The surface covered by the binder combined a short helix, an adjoining loop and several strands of the target, a bacterial pleckstrin homology domain-containing protein from Lentzea. All structures and binding outcomes described here were computed, and none came from an experiment.

Target sequence: MAKTEVHDGRLVVEFTAWERIFTWRRRLEVPLEAIKAVRREPHPFLTPHGVRIAGAEVAGVGKAGIWRGRRGRQLVAVRSGRTAVWVVTEGYGEVLVTAPDDVIAALEAVT

Starting design, an 88-residue minibinder: MNFSDLAYKLFKEILKHLKEEYGVKEISGEQEFKLLEKFAEVYVENPKEMKEVLEYFGETGELPEGFKAFRKVKKALTELFKEIIINQ

Modelled complex:
Amino acid sequence: MAKTEVHDGRLVVEFTAWERIFTWRRRLEVPLEAIKAVRREPHPFLTPHGVRIAGAEVAGVGKAGIWRGRRGRQLVAVRSGRTAVWVVTEGYGEVLVTAPDDVIAALEAVT
Amino acid sequence: MNFSDLAYKLFKEILKHLKEEYGVKEISGEQEFKLLEKFAEVYVENPKEMKEVLEYFGETGELPEGFKAFRKVKKALTELFKEIIINQ
């Protein structure tokens, strides 16, 4: 599962090896000031919309990849049965990533 | 087809061959996920070599048995497959 934290004024996501294959990056850093909206997503497998650019899903376990929707790219790294956070950014696209409750709360507090 | 899609396709093809070799019809999603994680670990440690493997696989549709990087991945997956599925 990707490691997600708020660190030094940034949202930091460190992708696992399999997520790196499908997200095309090792990590993502988003300055908190670039975050426009944050939403808890209890059913993250249903959230990505649009055309799949790259991605894999292991049914009942995890989903990772890049989708292109109406508002641009969505970077996805989620685990089944775990709450994810949906983050809308200025300049970094949308991010949908499984995260600990305290990280999600921290993101909610700054938006 | 991009390299991510080819990588996933290659993983599924290796998994298919392992199931056939050991007479296994089905595995759980959790077992498949552990194998995918192992595949990916080897992949990201050998990215240039794996791109060559994927190019061959994409062009021919055949398992790239002649490539050292492929044999490394297949060996790692075979060992884990036997550990978590066969030797339960």
């Amino acid at each position: 599962m990707a490691k997600t934290e708020v660190h030094d004024g940034r949202l930091v996501v460190e992708f696992t090896a399999w997520e790196r294959i499908f997200t095309w990056r090792r990590r993502l850093e988003v300055p908190l000031e670039a975050i426009k909206a944050v939403r808890r997503e209890p059913h993250p497998f249903l959230t990505p919309h649009g055309v799949r650019i790259a991605g894999a899903e292991v049914a009942g376990v995890g989903k990772a990849g890049i989708w292109r929707g109406r508002r641009g790219r969505q970077l996805v790294a989620v685990r089944s049965g775990r709450t994810a956070v949906w983050v809308v950014t200025e300049g970094y696209g949308e991010v949908l990533v499984t995260a600990p409750d305290d990280v999600i709360a921290a993101l909610e507090a700054v938006t | 087809m991009n390299f991510s899609d080819l990588a996933y396709k290659l993983f599924k093809e290796i998994l298919k061959h392992l199931k056939e070799e050991y007479g296994v019809k089905e595995i759980s999603g959790e077992q498949e996920f552990k194998l995918l994680e192992k595949f990916a670990e080897v992949y990201v440690e050998n990215p240039k070599e794996m791109k060559e493997v994927l190019e061959y696989f994409g062009e021919t549709g055949e398992l790239p048995e002649g490539f050292k990087a492929f044999r490394k991945v297949k060996k790692a997956l075979t060992e884990l497959f036997k550990e978590i599925i066969i030797n339960q």

The target's helix presented Ala17, Trp18, Arg20, Ile21 and Phe22, its loop supplied Trp24, and its strands contributed Ile53 to Val58, Val61, Gly62 and Arg79. The binder met this largely nonpolar surface with its N-terminus and first two helices. Each trial made one mutation in the working design, the best binder up to that point.

## Trial 1: position 37

For glutamate 37 to leucine, the predicted outcome was a loss of affinity. In the binder's second helix, Glu37 had only grazed the target's Trp18, whereas leucine packed against it. However, the binder's Asp5 lost its salt bridge to Arg52, and its Ser4 and Val44 lost their packing against Ile21 and Arg20, respectively. These losses may have outweighed the new contact.

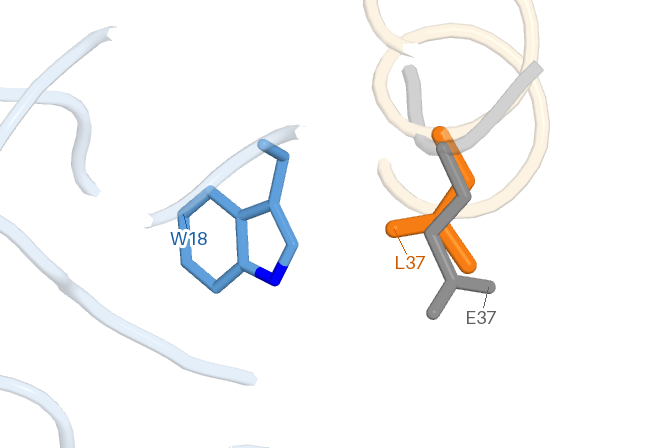
Glutamate 37 to leucine beside Trp18, with the old side chain in gray, the new one in orange and target residues in blue. Each close-up shows one of several predicted models, with close polar atoms joined by dashes; only those that persist from model to model count as bonds in the text.

## Trial 2: position 40

Binding was evaluated for alanine 40 to leucine, which was predicted to hurt it severely. Ala40, in the second helix, had rested against the target's Ala17 and Trp18. The variant could not be placed reliably on the target, suggesting that leucine needed more room than was available.

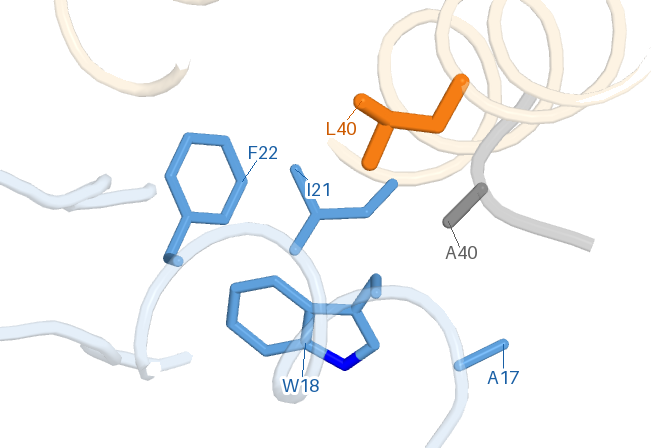
Alanine 40 to leucine, with the target's Ala17, Trp18, Ile21 and Phe22.

## Trial 3: position 40

The computed outcome for alanine 40 to isoleucine, relative to the working design, was a large loss. Again, no dependable binding arrangement emerged. Isoleucine branches close to the backbone and probably crowded the target's Ala17 and Trp18, where alanine's methyl group had fitted.

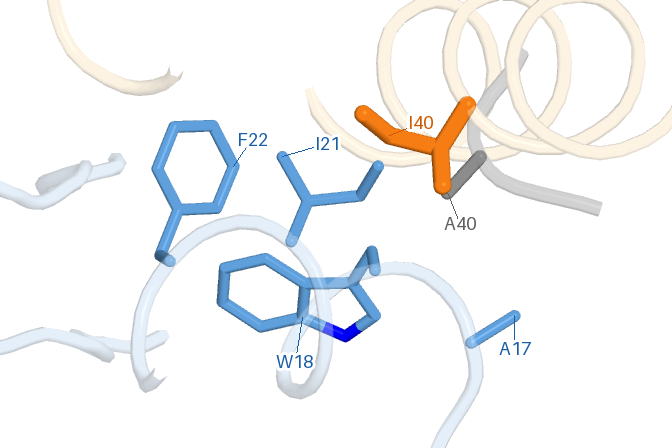
Alanine 40 to isoleucine, with the target's Ala17, Trp18, Ile21 and Phe22.

## Trial 4: position 74

For lysine 74 to tyrosine, essentially no change in affinity was predicted. Neither residue made lasting contact with the target from this position in the fourth helix, so exchanging a charge for an aromatic ring had no evident bearing on the interface.

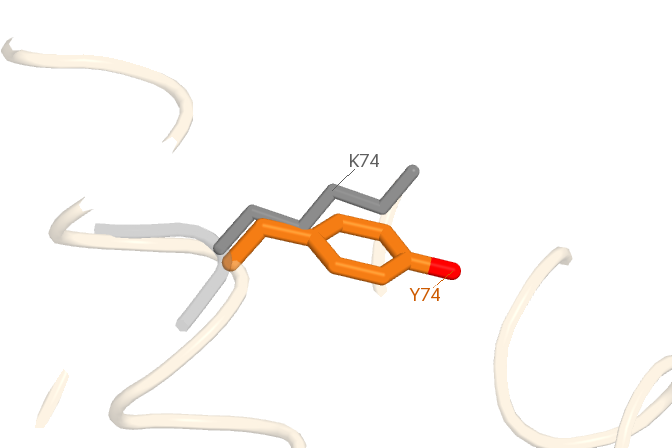
Lysine 74 to tyrosine, with no target residue close enough to draw.

## Trial 5: position 33

When phenylalanine 33 to tyrosine was evaluated, it neither helped nor hurt predicted binding. Phe33, in the second helix, packed against the target's Trp18, Val58, Val61 and Arg79. Tyrosine preserved this packing and added a hydrogen bond to Trp18, whose benefit may have been offset by the cost of removing a hydroxyl group from water.

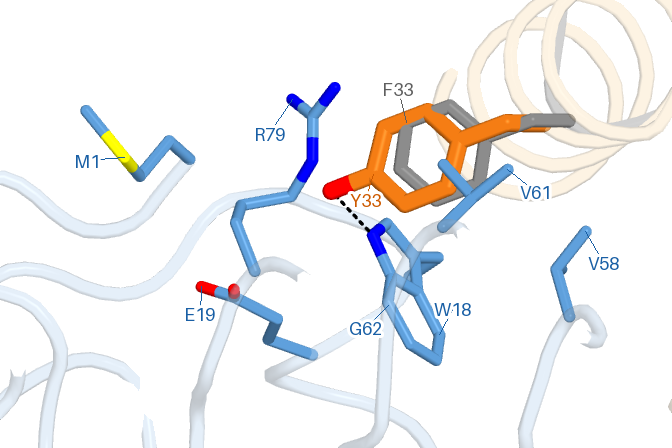
Phenylalanine 33 to tyrosine, with target residues including Trp18, Val58, Val61 and Arg79.

## Trial 6: position 40

Against the working design, alanine 40 to histidine gave a large loss in modelled binding. The snug contact with the target's Ala17 and Trp18 gave way to a complex of uncertain geometry. A polar ring fared as poorly as the aliphatic side chains, implicating size as the shared problem.

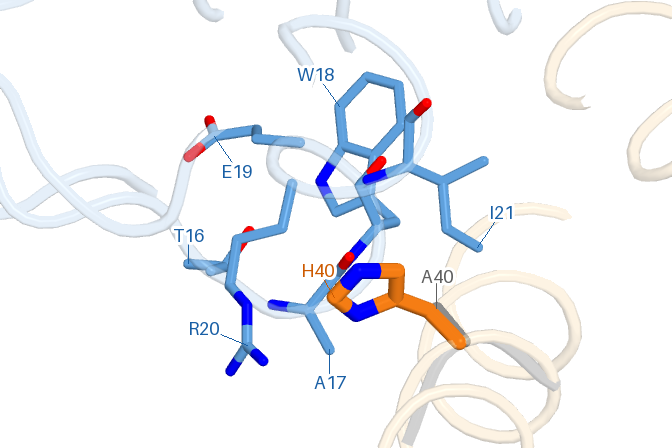
Alanine 40 to histidine, overlaid on the earlier design's pose, with the target's Thr16 to Ile21.

## Trial 7: position 63

For leucine 63 to phenylalanine, the predicted outcome was a gain of affinity, and the mutation entered the working design. Neither side chain in this binder loop touched the target consistently, so the contacts did not explain the gain. An effect on the binder's own fold was possible.

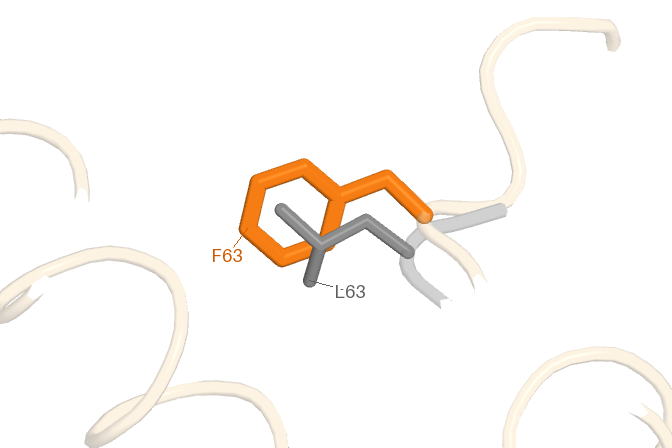
Leucine 63 to phenylalanine, with no target residue within drawing range.

## Trial 8: position 5

Aspartate 5 to glutamate was evaluated next and left predicted binding about the same. Asp5, in the first helix, formed a salt bridge with the target's Arg52. The longer glutamate kept it, packed against Ala54 and hydrogen-bonded to the backbone of Gly55. Its greater flexibility may have cancelled the value of these additions.

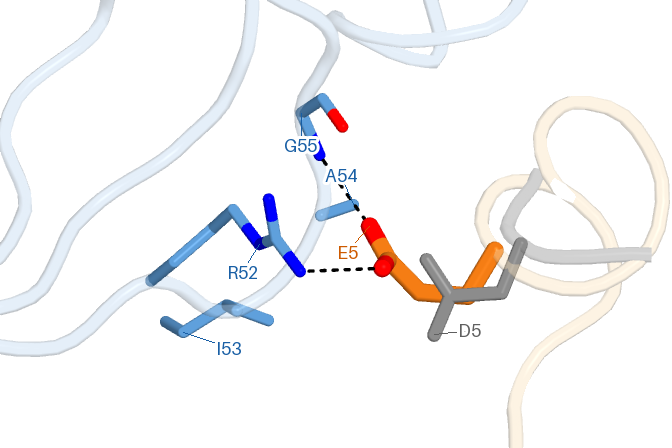
Aspartate 5 to glutamate, with the target's Arg52, Ile53, Ala54 and Gly55.

## Trial 9: position 44

The computed outcome for valine 44 to threonine, compared with the working design, was a loss. Val44, in the second helix, had packed against the target's Ala17 and Arg20, which threonine scarcely reached. Replacing a methyl with a hydroxyl probably weakened this nonpolar contact, and new packing between the binder's Asn2 and the target's Trp24 did not compensate.

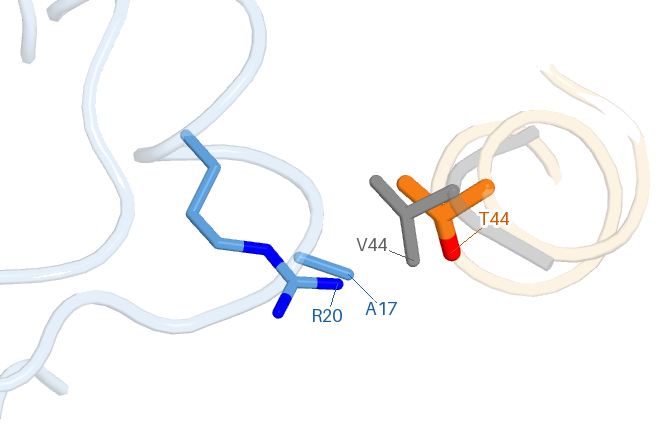
Valine 44 to threonine, with the target's Ala17 and Arg20.

## Trial 10: position 33

For phenylalanine 33 to tryptophan, a large loss of affinity was predicted. The larger ring kept the target's Val58 and Val61 but exchanged Trp18 and Arg79 for Gly62, Lys63 and Ala64. The binder's Tyr8 gained packing against Trp18, and its Glu30 a salt bridge to Arg79. Its Ser4, however, lost hydrogen bonds to Trp24 and the Ile21 backbone, along with its packing against Ile21. Tryptophan appeared to fit only by shifting the wider interface.

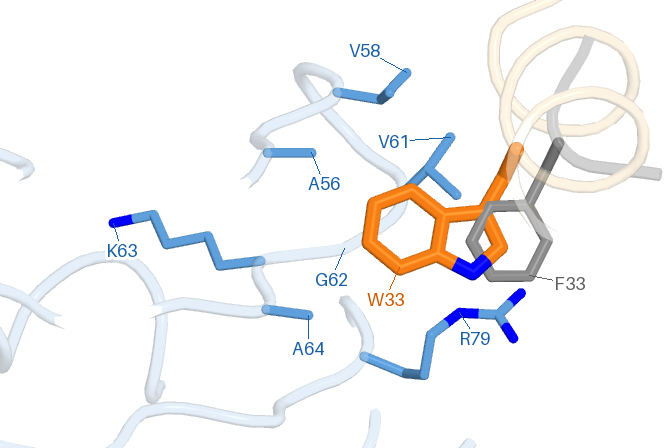
Phenylalanine 33 to tryptophan, with the target's Ala56, Val58, Val61 to Ala64 and Arg79.

## Trial 11: position 40

Binding was evaluated for alanine 40 to glycine, which was predicted to help and was carried forward. Where alanine had packed against the target's Ala17 and Trp18, glycine only brushed these residues and Ile21. The binder's Glu37 now packed against Trp18, while its Ser4 lost its packing against Ile21. Although glycine usually destabilizes a helix, removing the methyl group may have let the two proteins settle together more comfortably.

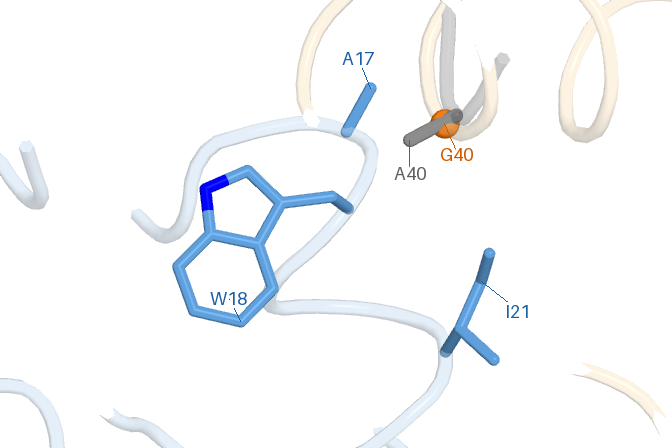
Alanine 40 to glycine, with the target's Ala17, Trp18 and Ile21.

## Trial 12: position 8

Relative to the working design, tyrosine 8 to methionine was neutral for computed binding. Tyr8, in the first helix, packed against the target's Phe22 and Ala56 and hydrogen-bonded to the backbone of Glu57. Methionine kept only the packing, suggesting that nonpolar contact mattered more here than the hydrogen bond.

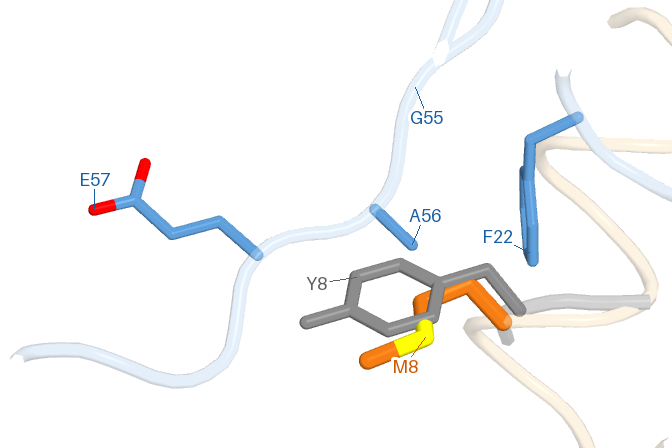
Tyrosine 8 to methionine, with the target's Phe22, Gly55, Ala56 and Glu57.

## Trial 13: position 88

For glutamine 88 to asparagine, the prediction was no appreciable change in affinity. The mutation shortened the binder's C-terminal side chain by one methylene group, and neither amide engaged the target persistently.

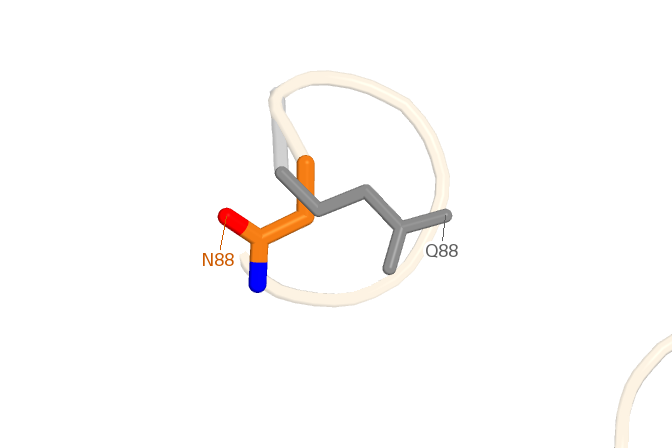
Glutamine 88 to asparagine, with no target residue near enough to show.

## Trial 14: position 22

On evaluation, tyrosine 22 to phenylalanine neither improved nor impaired predicted binding. This residue in the binder's first helix had no sustained contact with the target, with or without its hydroxyl group.

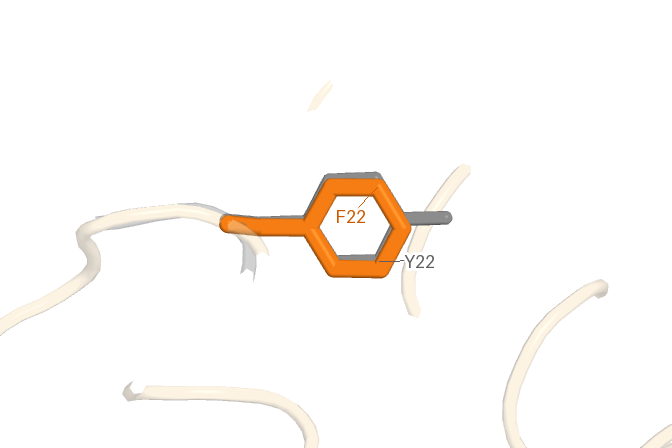
Tyrosine 22 to phenylalanine in the binder, with no target residue close enough to draw.

## Trial 15: position 40

The modelled outcome for glycine 40 to valine, set against the working design, was a large loss. Glycine had lain lightly against the target's Ala17, Trp18 and Ile21, but with valine the binder had no well-defined placement. Even this modest branched side chain appeared to exceed the available space.

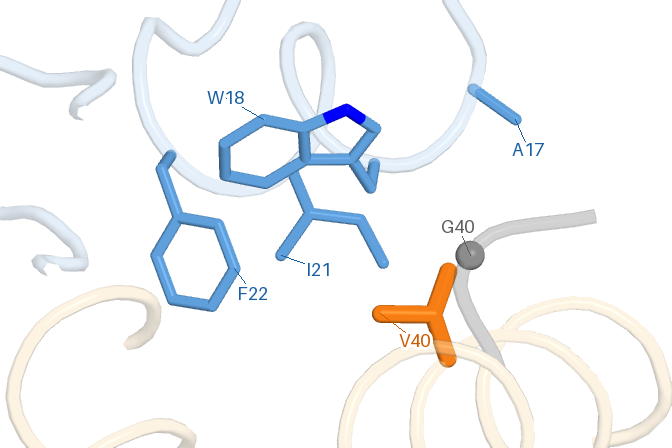
Glycine 40 to valine, with the target's Ala17, Trp18, Ile21 and Phe22.

## Trial 16: position 67

For phenylalanine 67 to lysine, a gain of affinity was predicted, and the mutation joined the working design. Neither residue in this binder loop maintained contact with the target, leaving the gain unexplained by the interface. Lysine may have suited the loop's surroundings better than a hydrophobic ring.

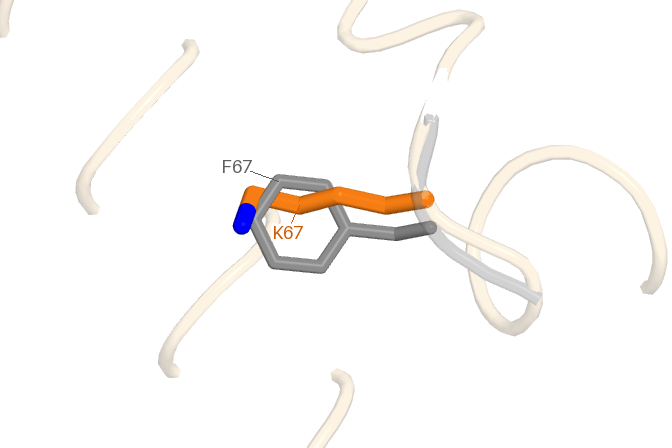
Phenylalanine 67 to lysine, with no target residue within drawing range.

## Trial 17: position 7

Binding was evaluated for alanine 7 to glutamine, which was predicted to weaken it greatly. Ala7, in the first helix, had only skimmed the target's Ile21, whereas glutamine pressed against Ile21 and Phe22. The added contact probably came at the price of crowding, or of burying a polar amide against nonpolar side chains.

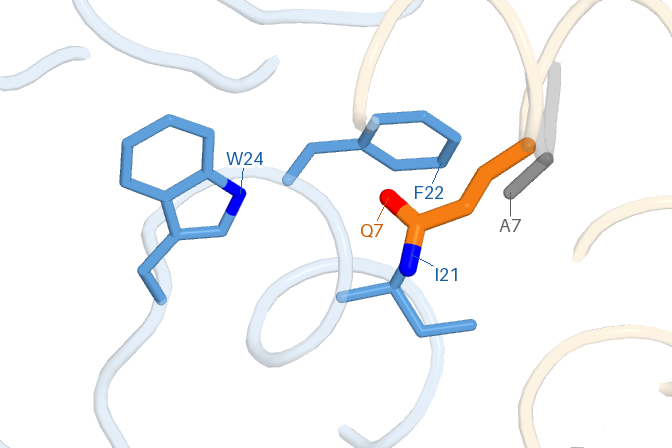
Alanine 7 to glutamine, with the target's Ile21, Phe22 and Trp24.

## Trial 18: position 5

With the working design as the reference, aspartate 5 to isoleucine produced a loss in computed binding. By this stage Asp5 no longer showed its salt bridge and made only glancing contact with the target's Ile53 and Ala54. Isoleucine merely grazed Ile53. Since glutamate had been tolerated, a negative charge near the target's Arg52 may still have been useful.

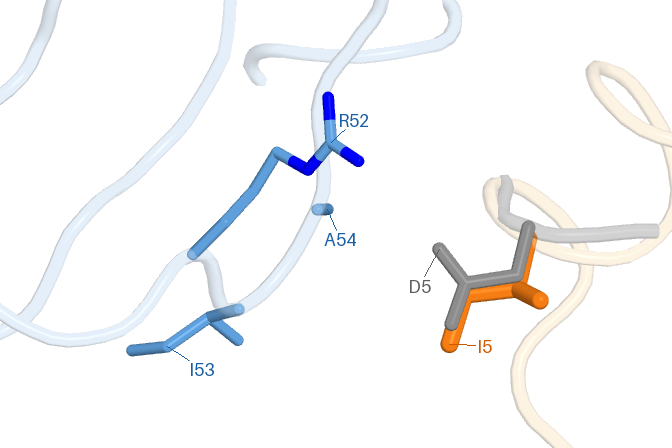
Aspartate 5 to isoleucine, with the target's Arg52, Ile53 and Ala54.

## Trial 19: position 37

For glutamate 37 to arginine, the predicted outcome was a loss of affinity. Both side chains packed against the target's Trp18, so the contacts offered no explanation. Leucine had also been unfavorable, which suggested a role for glutamate's negative charge.

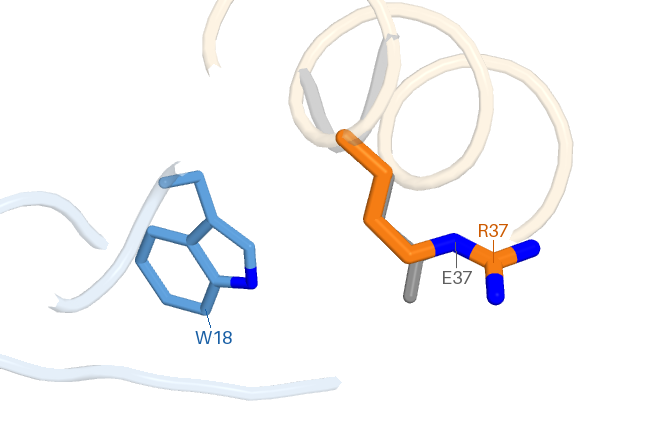
Glutamate 37 to arginine, with the target's Trp18.

## The final design and the target's preferences

The best design carried three mutations: leucine 63 to phenylalanine, alanine 40 to glycine and phenylalanine 67 to lysine. It was predicted to bind far better than the starting design, with a confidently modelled interface.

Final sequence: MNFSDLAYKLFKEILKHLKEEYGVKEISGEQEFKLLEKFGEVYVENPKEMKEVLEYFGETGEFPEGKKAFRKVKKALTELFKEIIINQ

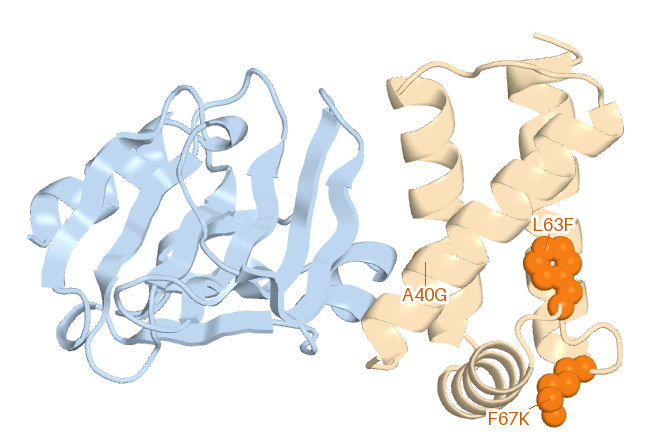
The final complex, with the target in pale blue, the binder in pale orange and side chains differing from the start as orange spheres.

In the binder's first helix and the loop before it, Asn2 hydrogen-bonded to the target's Ile53 backbone, and Ser4 to Trp24 and the Ile21 backbone. Tyr8 covered the target's Phe22 and Ala56. From the second helix, Glu30 and Glu32 met the target's Val61 and Val58, respectively, and Phe33 lay among Trp18, Val58, Val61 and Arg79. The binder's Leu36 and Glu37 also packed against the target's Trp18, its Phe39 and Tyr43 against Ile21, and its Val44 against Ala17 and Arg20.

Around these contacts, the predictions favored very small binder residues facing the target's helix, with glycine at 40 and alanine at 7. They favored phenylalanine or tyrosine at 33, tyrosine or methionine at 8, nonpolar valine at 44, an acidic residue at 5 and glutamate at 37. Away from the interface, they preferred phenylalanine at 63 and lysine at 67. They disfavored threonine at 44, isoleucine at 5 and leucine or arginine at 37. Most strongly, they weighed against added bulk: tryptophan at 33, glutamine at 7 and every side chain tried at 40 that was larger than alanine.